A binder for this site has to fit a surface made mostly of loops, where nonpolar side chains lie among positive charges and polar backbone groups. Covering the nonpolar parts can also strip water from their polar neighbours, which then need new partners. The target is the auto-transporter adhesin head GIN domain-containing protein from Shewanella.

Target sequence: MYQVFRSFCALASVILPLQLAFAADNNIRLVQSDLELELGCIKSTQALSIALTLPKVFALSQDRSSLIIQNNNHVVAKLSGEASIRKFTGEANVDWLQSLTEIENAELTLEAISFRTGNTAISQFNLEKHKNNLSTFSASCKL

The starting design is a helical minibinder of 79 residues: MSRLFRFLIDFFREEAQQNQQENLTPEEKQRVYRRFLEKADQLPEEDQDQAVEFLSYVDRNGMSYAEAYEAAKAAAAAA

Predicted structure:
């Protein structure tokens, strides 16, 4: 790789320390096909960190982004955060996590939106086979 | 020449020809970036990530598309 491309790779290593700022007390990883949802809780603030890895590139590096989560065309969350290429990271409230465990048909539509590109990545995520693990995680976050 | 470098060279050559003004609006940049991502979707996944990192670098450093074109050509020549 050439000077411009190699300098570009060096910039990627500066990004790594910023991502470590989302350390959480507990976390859970939910995987469906090529889509990965990681949740972490910070018990002191009752904050919930959210990391969603999508199969499609939608964002630039260090790109401001939002995530809209719907169930049956009903918005259950609208989060602001940061994206890099195909991964969204953001923060929510543990109360939102409880709302997830209460959804009867846990088919979610996840729409990640990049502010720099105007592009979106839309995926479906079914929480049904993860509900027990999610409920256990939610309870552990409140302790 | 690799598919990644051919893609970058071709894309920025065309954009440099169409967008010679340095003061693109945020909306105009957004349309360029969306078009870039749509075309990059056809690359192998590893090449997609590298292509987007290149565009991110261009965007963060305020490079013109003519400068991006020259950088892509230089990278391809050294590969």
């Amino acid at each position: 790789m050439y000077q411009v491309f190699r300098s570009f790779c060096a910039l990627a290593s500066v990004i790594l320390p910023l991502q470590l700022a989302f350390a959480a007390d507990n976390n859970i990883r939910l995987v469906q096909s090529d889509l990965e949802l990681e949740l972490g809780c910070i018990k002191s603030t009752q904050a919930l960190s959210i990391a969603l890895t999508l199969p499609k590139v939608f964002a630039l590096s260090q790109d401001r982004s939002s995530l809209i989560i719907q169930n049956n065309n009903h918005v259950v969350a609208k989060l602001s955060g940061e994206a890099s290429i195909r991964k969204f990271t953001g923060e929510a409230n543990v109360d939102w996590l409880q709302s997830l465990t209460e959804i009867e048909n846990a088919e979610l539509t996840l729409e990640a939106i990049s502010f720099r590109t105007g592009n979106t990545a839309i995926s479906q995520f079914n929480l049904e086979k993860h509900k027990n693990n999610l409920s256990t995680f939610s309870a552990s976050c409140k302790l | 020449m690799s598919r990644l470098f051919r893609f970058l060279i071709d894309f920025f050559r065309e954009e440099a020809q169409q967008n010679q003004q340095e003061n693109l609006t945020p909306e105009e940049k957004q349309r360029v970036y969306r078009r870039f991502l749509e075309k990059a979707d056809q690359l192998p996944e590893e090449d997609q990530d590298q292509a987007v990192e290149f565009l991110s670098y261009v965007d963060r450093n305020g490079m013109s598309y003519a400068e991006a074109y020259e950088a892509a050509k230089a990278a391809a020549a050294a590969a």

All structures and binding effects here are computed, and none is measured. Each mutant is made from the baseline, the best design so far. At the outset, the binder meets the target mainly through helices 2 and 3.

The first mutant has glutamate in place of the binder's Arg60, on helix 3. On this prediction, the change would make binding far weaker. The arginine only grazes target Gln62, and the glutamate keeps no lasting contact. Binder Glu53 and Ser56 both lose hydrogen bonds to target Ser61, although helix 2 gains some contacts. Another negative charge on an already acidic helix may unsettle its seating. The baseline stays.

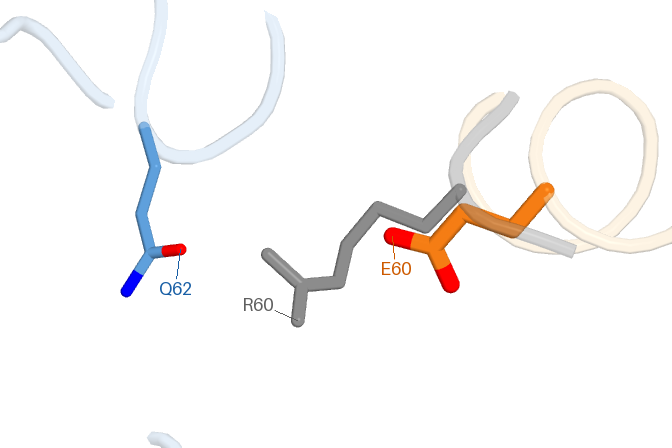
Glutamate in place of binder Arg60, near target Gln62, with the old side chain gray, the new one orange and the target blue. These views use one predicted model apiece and draw its polar contacts as dashes; a bond that most other predictions lack is treated as absent in the text.

With glutamine in place of Leu4, aspartate in place of Glu53 and lysine in place of Ala78, binding is expected to fall far below the baseline. On helix 3, Glu53 lies against target Phe8 and Ile85 and hydrogen-bonds to Ser61, whereas the shorter aspartate scarcely reaches the latter two. Lys78, on helix 4, loses the alanine's contact with target Tyr2, and position 4 has no steady contact in either form. Lost reach is a plausible cause, but the changes are not tested separately. None is kept.

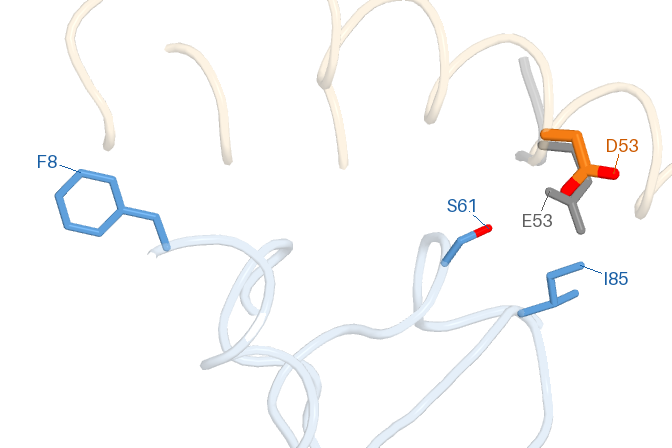
Aspartate in place of binder Glu53, with target Phe8, Ser61 and Ile85.

If isoleucine is put in place of Leu37, on helix 2, the binder is predicted to bind better. Leucine rests against target Phe58, Thr117 and Asn119, and isoleucine keeps these contacts while adding Val57. The two side chains are equally large, but isoleucine branches nearer the backbone, so the gain probably comes from shape. This mutant becomes the baseline.

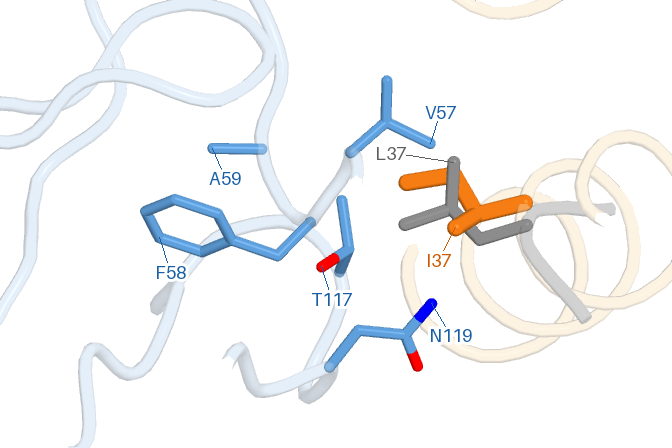
Isoleucine in place of binder Leu37, with target Val57, Phe58, Ala59, Thr117 and Asn119.

Helix 3 now takes leucine in place of Glu45, isoleucine in place of Asp49 and glutamine in place of Arg60. The computed effect on binding is favorable. Both acids give up salt bridges to target Arg86, yet Leu45 still lies against that arginine, and Ile49 meets both it and target Ile85. Gln60 stays at the fringe, near target Ser61 and Gln62. Covering the arginine's hydrocarbon stem may be worth more than pairing with its charge, though no single change can be credited. All three enter the baseline.

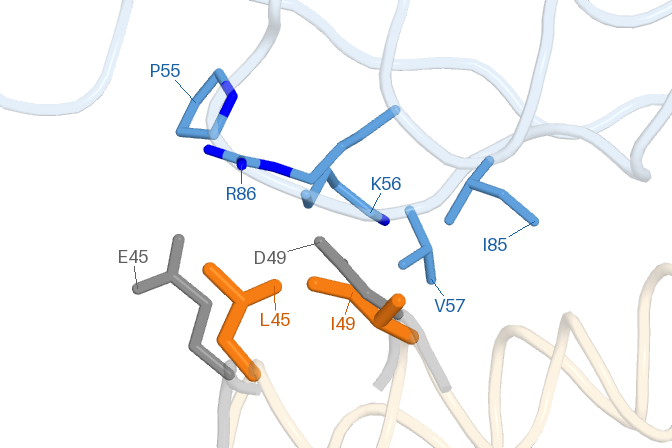
Isoleucine in place of binder Asp49 and leucine in place of Glu45, with target residues including Val57, Ile85 and Arg86.

With valine in place of Ile37, alanine in place of Glu38, methionine in place of Val52 and tyrosine in place of Phe54, modelled engagement of the target remains about the same. The smaller Val37 loses target Val57 and Phe58, while the longer Met52 adds target Ala59 to its contacts with Val57, Leu60 and Ile85. Tyr54 keeps target Phe5 but loses Phe8, and Ala38 drops a faint contact with target Asn119. Gains and losses may cancel. The baseline is unchanged.

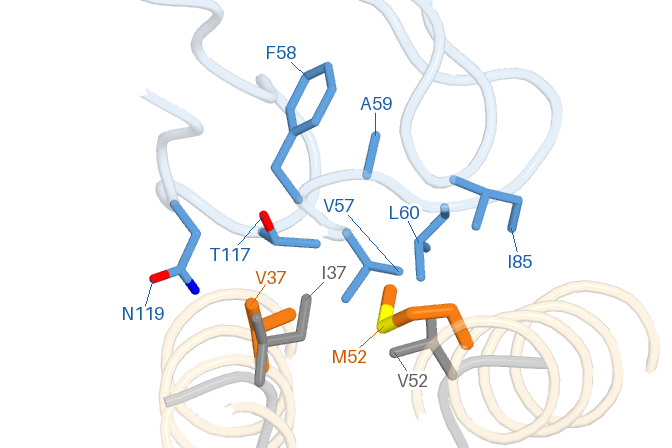
Methionine in place of binder Val52 and valine in place of Ile37, with target Val57 through Leu60, Ile85, Thr117 and Asn119.

With glutamine in place of Asp41, on helix 2, the binder is predicted to rank alongside the baseline. The aspartate has no steady partner, while the longer, neutral glutamine reaches target Lys56 and hydrogen-bonds to the Val57 backbone. Binder Gln48 also bonds to that backbone, but binder Val52 loses target Ile85. The new hydrogen bonds may only repay the cost of displacing water. Asp41 stays.

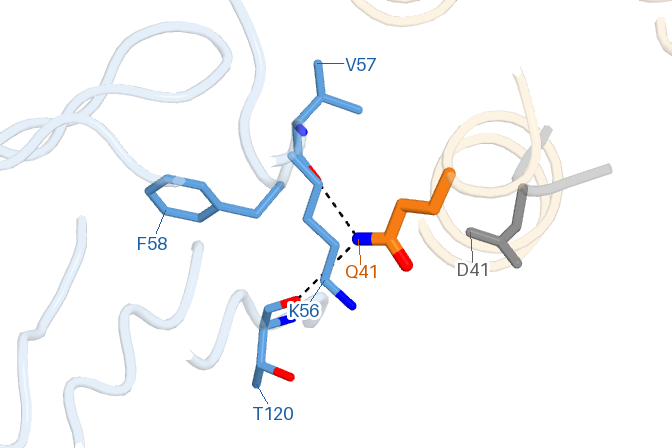
Glutamine in place of binder Asp41, with target Lys56, Val57, Phe58 and Thr120.

The next mutant combines arginine in place of Gln30, glutamine in place of Asp41 and phenylalanine in place of Tyr65. On this prediction, binding would be little different. Arg30, on helix 2, keeps the hydrogen bond to the backbone of target Phe115 and the contact with Thr117, while trading Gly118 for Arg116. Gln41 again reaches target Lys56 and Val57, and position 65, on helix 4, makes no steady contact. The added contacts bring no clear benefit, and the changes are not kept.

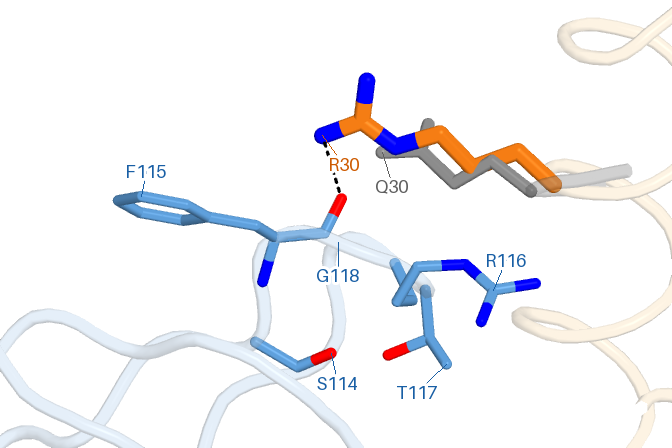
Arginine in place of binder Gln30, with target Ser114 through Gly118.

Once the binder has lysine in place of Arg34, arginine in place of Ile37, methionine in place of Glu38 and leucine in place of Phe54, binding is expected to decrease. Arg37 hydrogen-bonds to the backbone of target Val57 and Thr120, but gives up the isoleucine's packing against Val57, Phe58 and Thr117 and brings its charge close to target Lys56. Position 34 moves from target Asn119 to Gly118, Met38 has no steady contact, and Leu54 adds target Cys9. The whole binder shifts, perhaps through repulsion and lost nonpolar fit. The baseline stands.

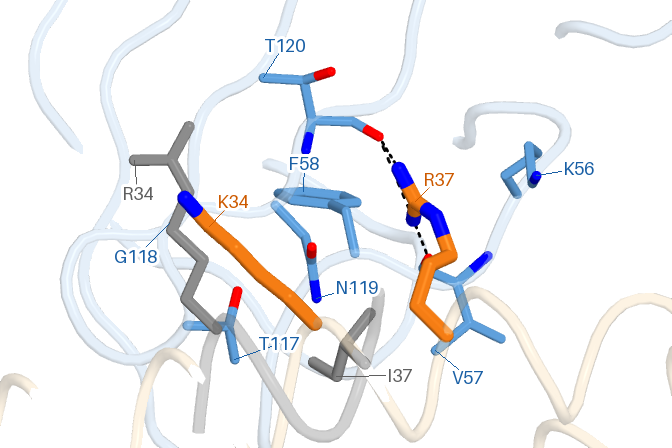
Arginine in place of binder Ile37 and lysine in place of Arg34, with target Lys56 through Phe58 and Thr117 through Thr120.

If glutamine goes in place of Glu28, the binder is predicted to bind about equally well. Neither side chain at this helix 2 position holds a contact with the target, which probably explains why removing the charge matters so little. Glu28 is retained.

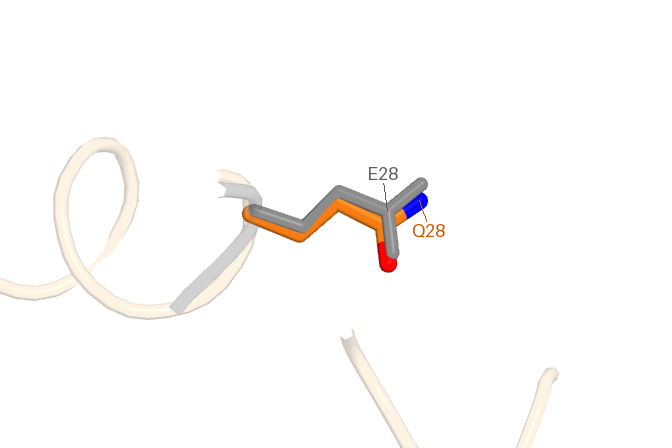
Glutamine in place of binder Glu28, with no target residue near enough to draw.

The modelled effect of lysine in place of Leu55, on helix 3, is severely detrimental. The leucine sits against target Leu60, and the mutant cannot be placed on the target with any confidence. A charge may be costly in this nonpolar setting, either at the interface or within the binder's own fold. Leu55 stays.

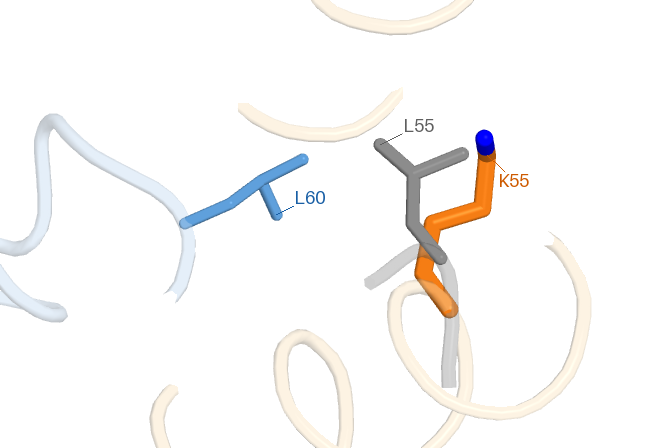
Lysine in place of binder Leu55, with target Leu60.

With phenylalanine in place of Leu4, aspartate in place of Tyr33 and leucine in place of Ile37, predicted engagement wanes sharply. In the baseline, Leu4 on helix 1 touches target Phe5, and Tyr33 on helix 2 covers target Leu60 and Thr117. The mutant has no reliable bound arrangement, so its contacts cannot be read. It reverses the earlier gain at position 37 and puts a short acid where a ring covered nonpolar surface, and both may contribute. It is set aside.

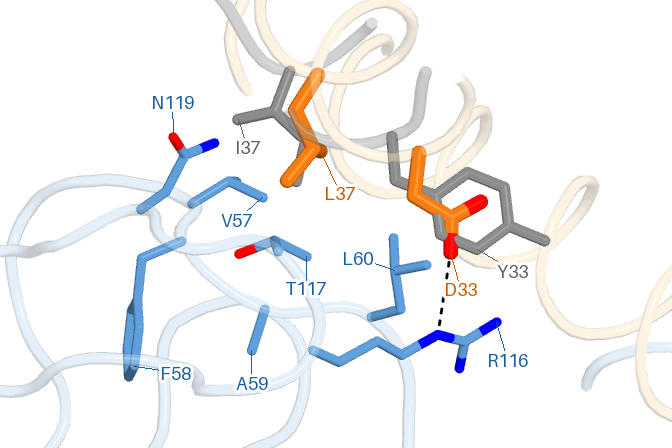
Leucine in place of binder Ile37 and aspartate in place of Tyr33, with target residues including Val57, Phe58, Leu60 and Thr117.

With lysine in place of Glu38, methionine in place of Glu53 and serine in place of Phe54, the binder is expected to rank below the baseline. Lys38, like the glutamate, only brushes target Asn119. Met53 keeps target Ile85 but loses Cys9, and the small Ser54 gives up the ring's contacts with target Phe5 and Phe8. Binder Ile49 also parts from target Arg86. Thinner packing along helix 3 is a likely explanation, and nothing is carried forward.

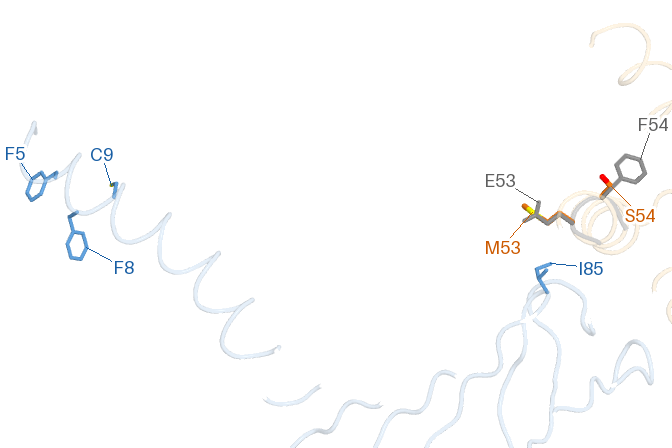
Methionine in place of binder Glu53 and serine in place of Phe54, with target Phe5, Phe8, Cys9 and Ile85.

The binder next takes asparagine in place of its own Phe5, arginine in place of Gln30, glycine in place of Phe36 and glutamine in place of Asp41. On this prediction, the set would make binding stronger. The hydrogen bond from position 30 moves from the backbone of target Phe115 to that of Arg116. Gln41 lies against target Lys56 and bonds to the backbone of both Val57 and Thr120. Binder Ile37 gains target Ala59 and Leu60, and Leu45 gains target Asp34. In exchange, Tyr33 and Ile37 leave target Thr117, and Leu55 draws back from target Leu60.

Arg30 and Gln41 bring no gain in the earlier mutant with Phe65, and binder positions 5 and 36 have no steady target contact before or after. Removing the two rings may let the helices settle differently, but that is an inference. All four changes join the baseline.

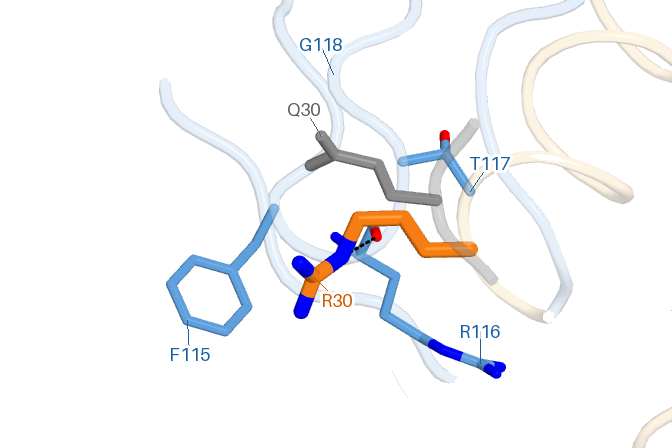
Arginine in place of binder Gln30, with target Phe115, Arg116, Thr117 and Gly118.

Once phenylalanine is in place of Leu55, binding is expected to decrease relative to this new baseline. Both side chains only skim target Leu60, so the local contact does not explain the result. Elsewhere, binder Arg30 loses its bond to target Arg116, Ile37 trades target Leu60 for Thr117, and Gln48 leaves target Lys56, though Ser56 gains a bond to target Ser61. The bulkier ring may disturb how the helices sit together. Leucine is kept.

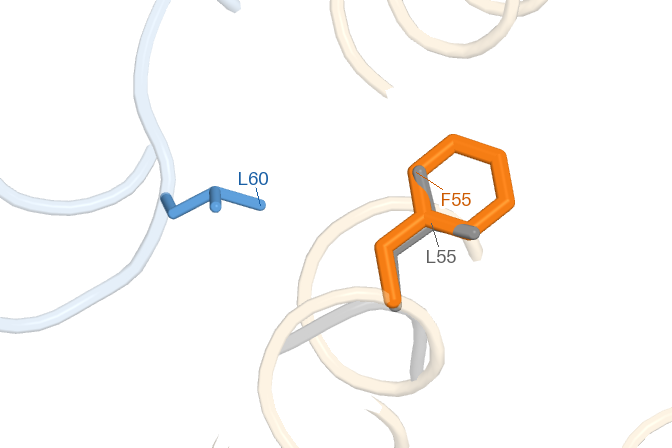
Phenylalanine in place of binder Leu55, with target Leu60.

If leucine is put in place of Glu38, on helix 2, the binder is modelled to bind about as well as before. Either residue makes only glancing contact with target Asn119, so a nonpolar side chain apparently finds little to cover. The baseline stays.

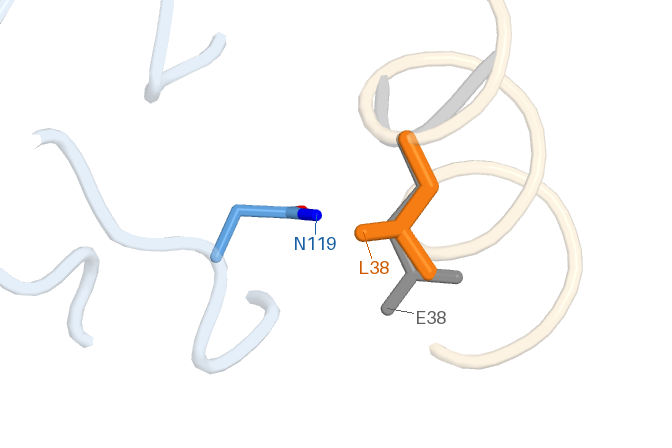
Leucine in place of binder Glu38, near target Asn119, with the old binder laid onto the new pose.

Another mutant carries glutamate in place of Arg30, phenylalanine in place of Ile37, alanine in place of Val52 and leucine in place of Asp59. The computed effect is strongly detrimental. No dependable complex emerges, leaving only the old contacts as a guide. Leu59 cannot keep the salt bridge to target Arg116, whose backbone also bonds to binder Arg30. Alanine offers less surface to target Val57, Leu60 and Ile85, and a ring at position 37 may crowd target Phe58. Any of these could matter, and none is adopted.

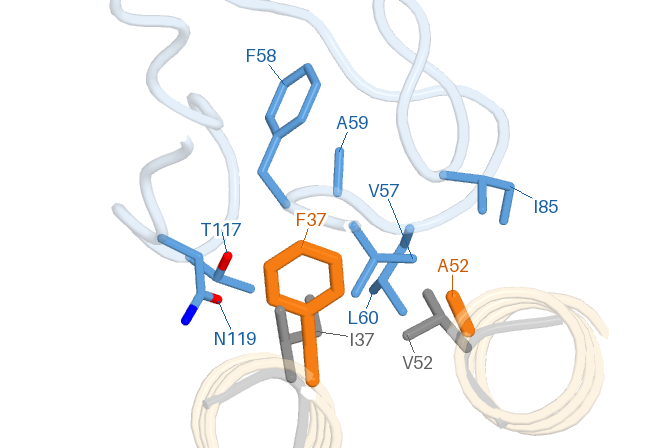
Phenylalanine in place of binder Ile37 and alanine in place of Val52, laid onto the earlier design's pose, with target residues including Val57 through Leu60 and Ile85.

With phenylalanine in place of each of Gln41, Ile49 and Val52, and serine in place of Gln60, predicted engagement falls steeply. Again the binder finds no trustworthy placement. A phenyl ring cannot replace Gln41's hydrogen bonds to the target backbone, and the rings at 49 and 52 may overfill the space beside target Val57, Leu60, Ile85 and Arg86. Gln60 has only marginal contacts to lose. The baseline is retained.

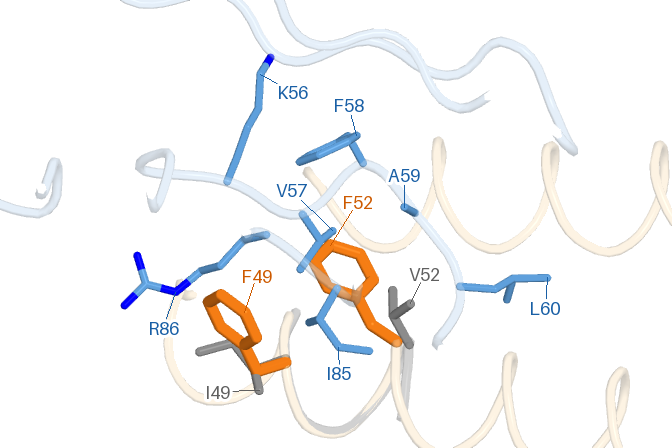
Phenylalanine in place of binder Ile49 and Val52, laid onto the earlier design's pose, with target Lys56 through Leu60, Ile85 and Arg86.

The best design overall differs from the start by Asn5, Arg30, Gly36, Ile37, Gln41, Leu45, Ile49 and Gln60. It is predicted to bind far better than the starting design, and its interface is modelled with confidence.

Final sequence: MSRLNRFLIDFFREEAQQNQQENLTPEEKRRVYRRGIEKAQQLPLEDQIQAVEFLSYVDQNGMSYAEAYEAAKAAAAAA

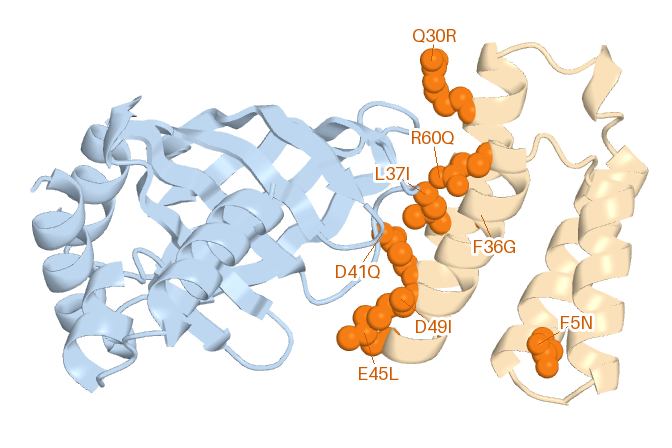
The whole final complex, with the target pale blue, the binder pale orange and the side chains that differ from the start as orange spheres.

Against this target, the predictions favor medium-sized aliphatic side chains on binder helices 2 and 3. Ile37, the only improvement isolated as a single change, fits against target Phe58, Ala59, Leu60 and Asn119. Val52 covers target Val57, Leu60 and Ile85, while Leu45 and Ile49 lie along target Arg86. The ring of binder Tyr33 adds cover over target Leu60, and leucine is the best residue tried at position 55.

Around this packing, the favored design uses polar side chains that reach the target's backbone: Arg30 to target Arg116, Gln41 to target Val57 and Thr120, Gln48 to target Val57, and Ser56 to target Ser61. Binder Asp59 supplies a salt bridge to target Arg116. Extra hydrogen bonds do not by themselves ensure a predicted gain, and the single changes at binder positions 28 and 38 make little difference.

The predictions argue most directly against glutamate at binder position 60 and lysine or phenylalanine at 55. With less certainty, because the changes come in groups, they also disfavor aspartate at 33, arginine at 37, shortening to aspartate at 53 or serine at 54, losing the acid at 59, and large rings at 37, 41, 49 and 52.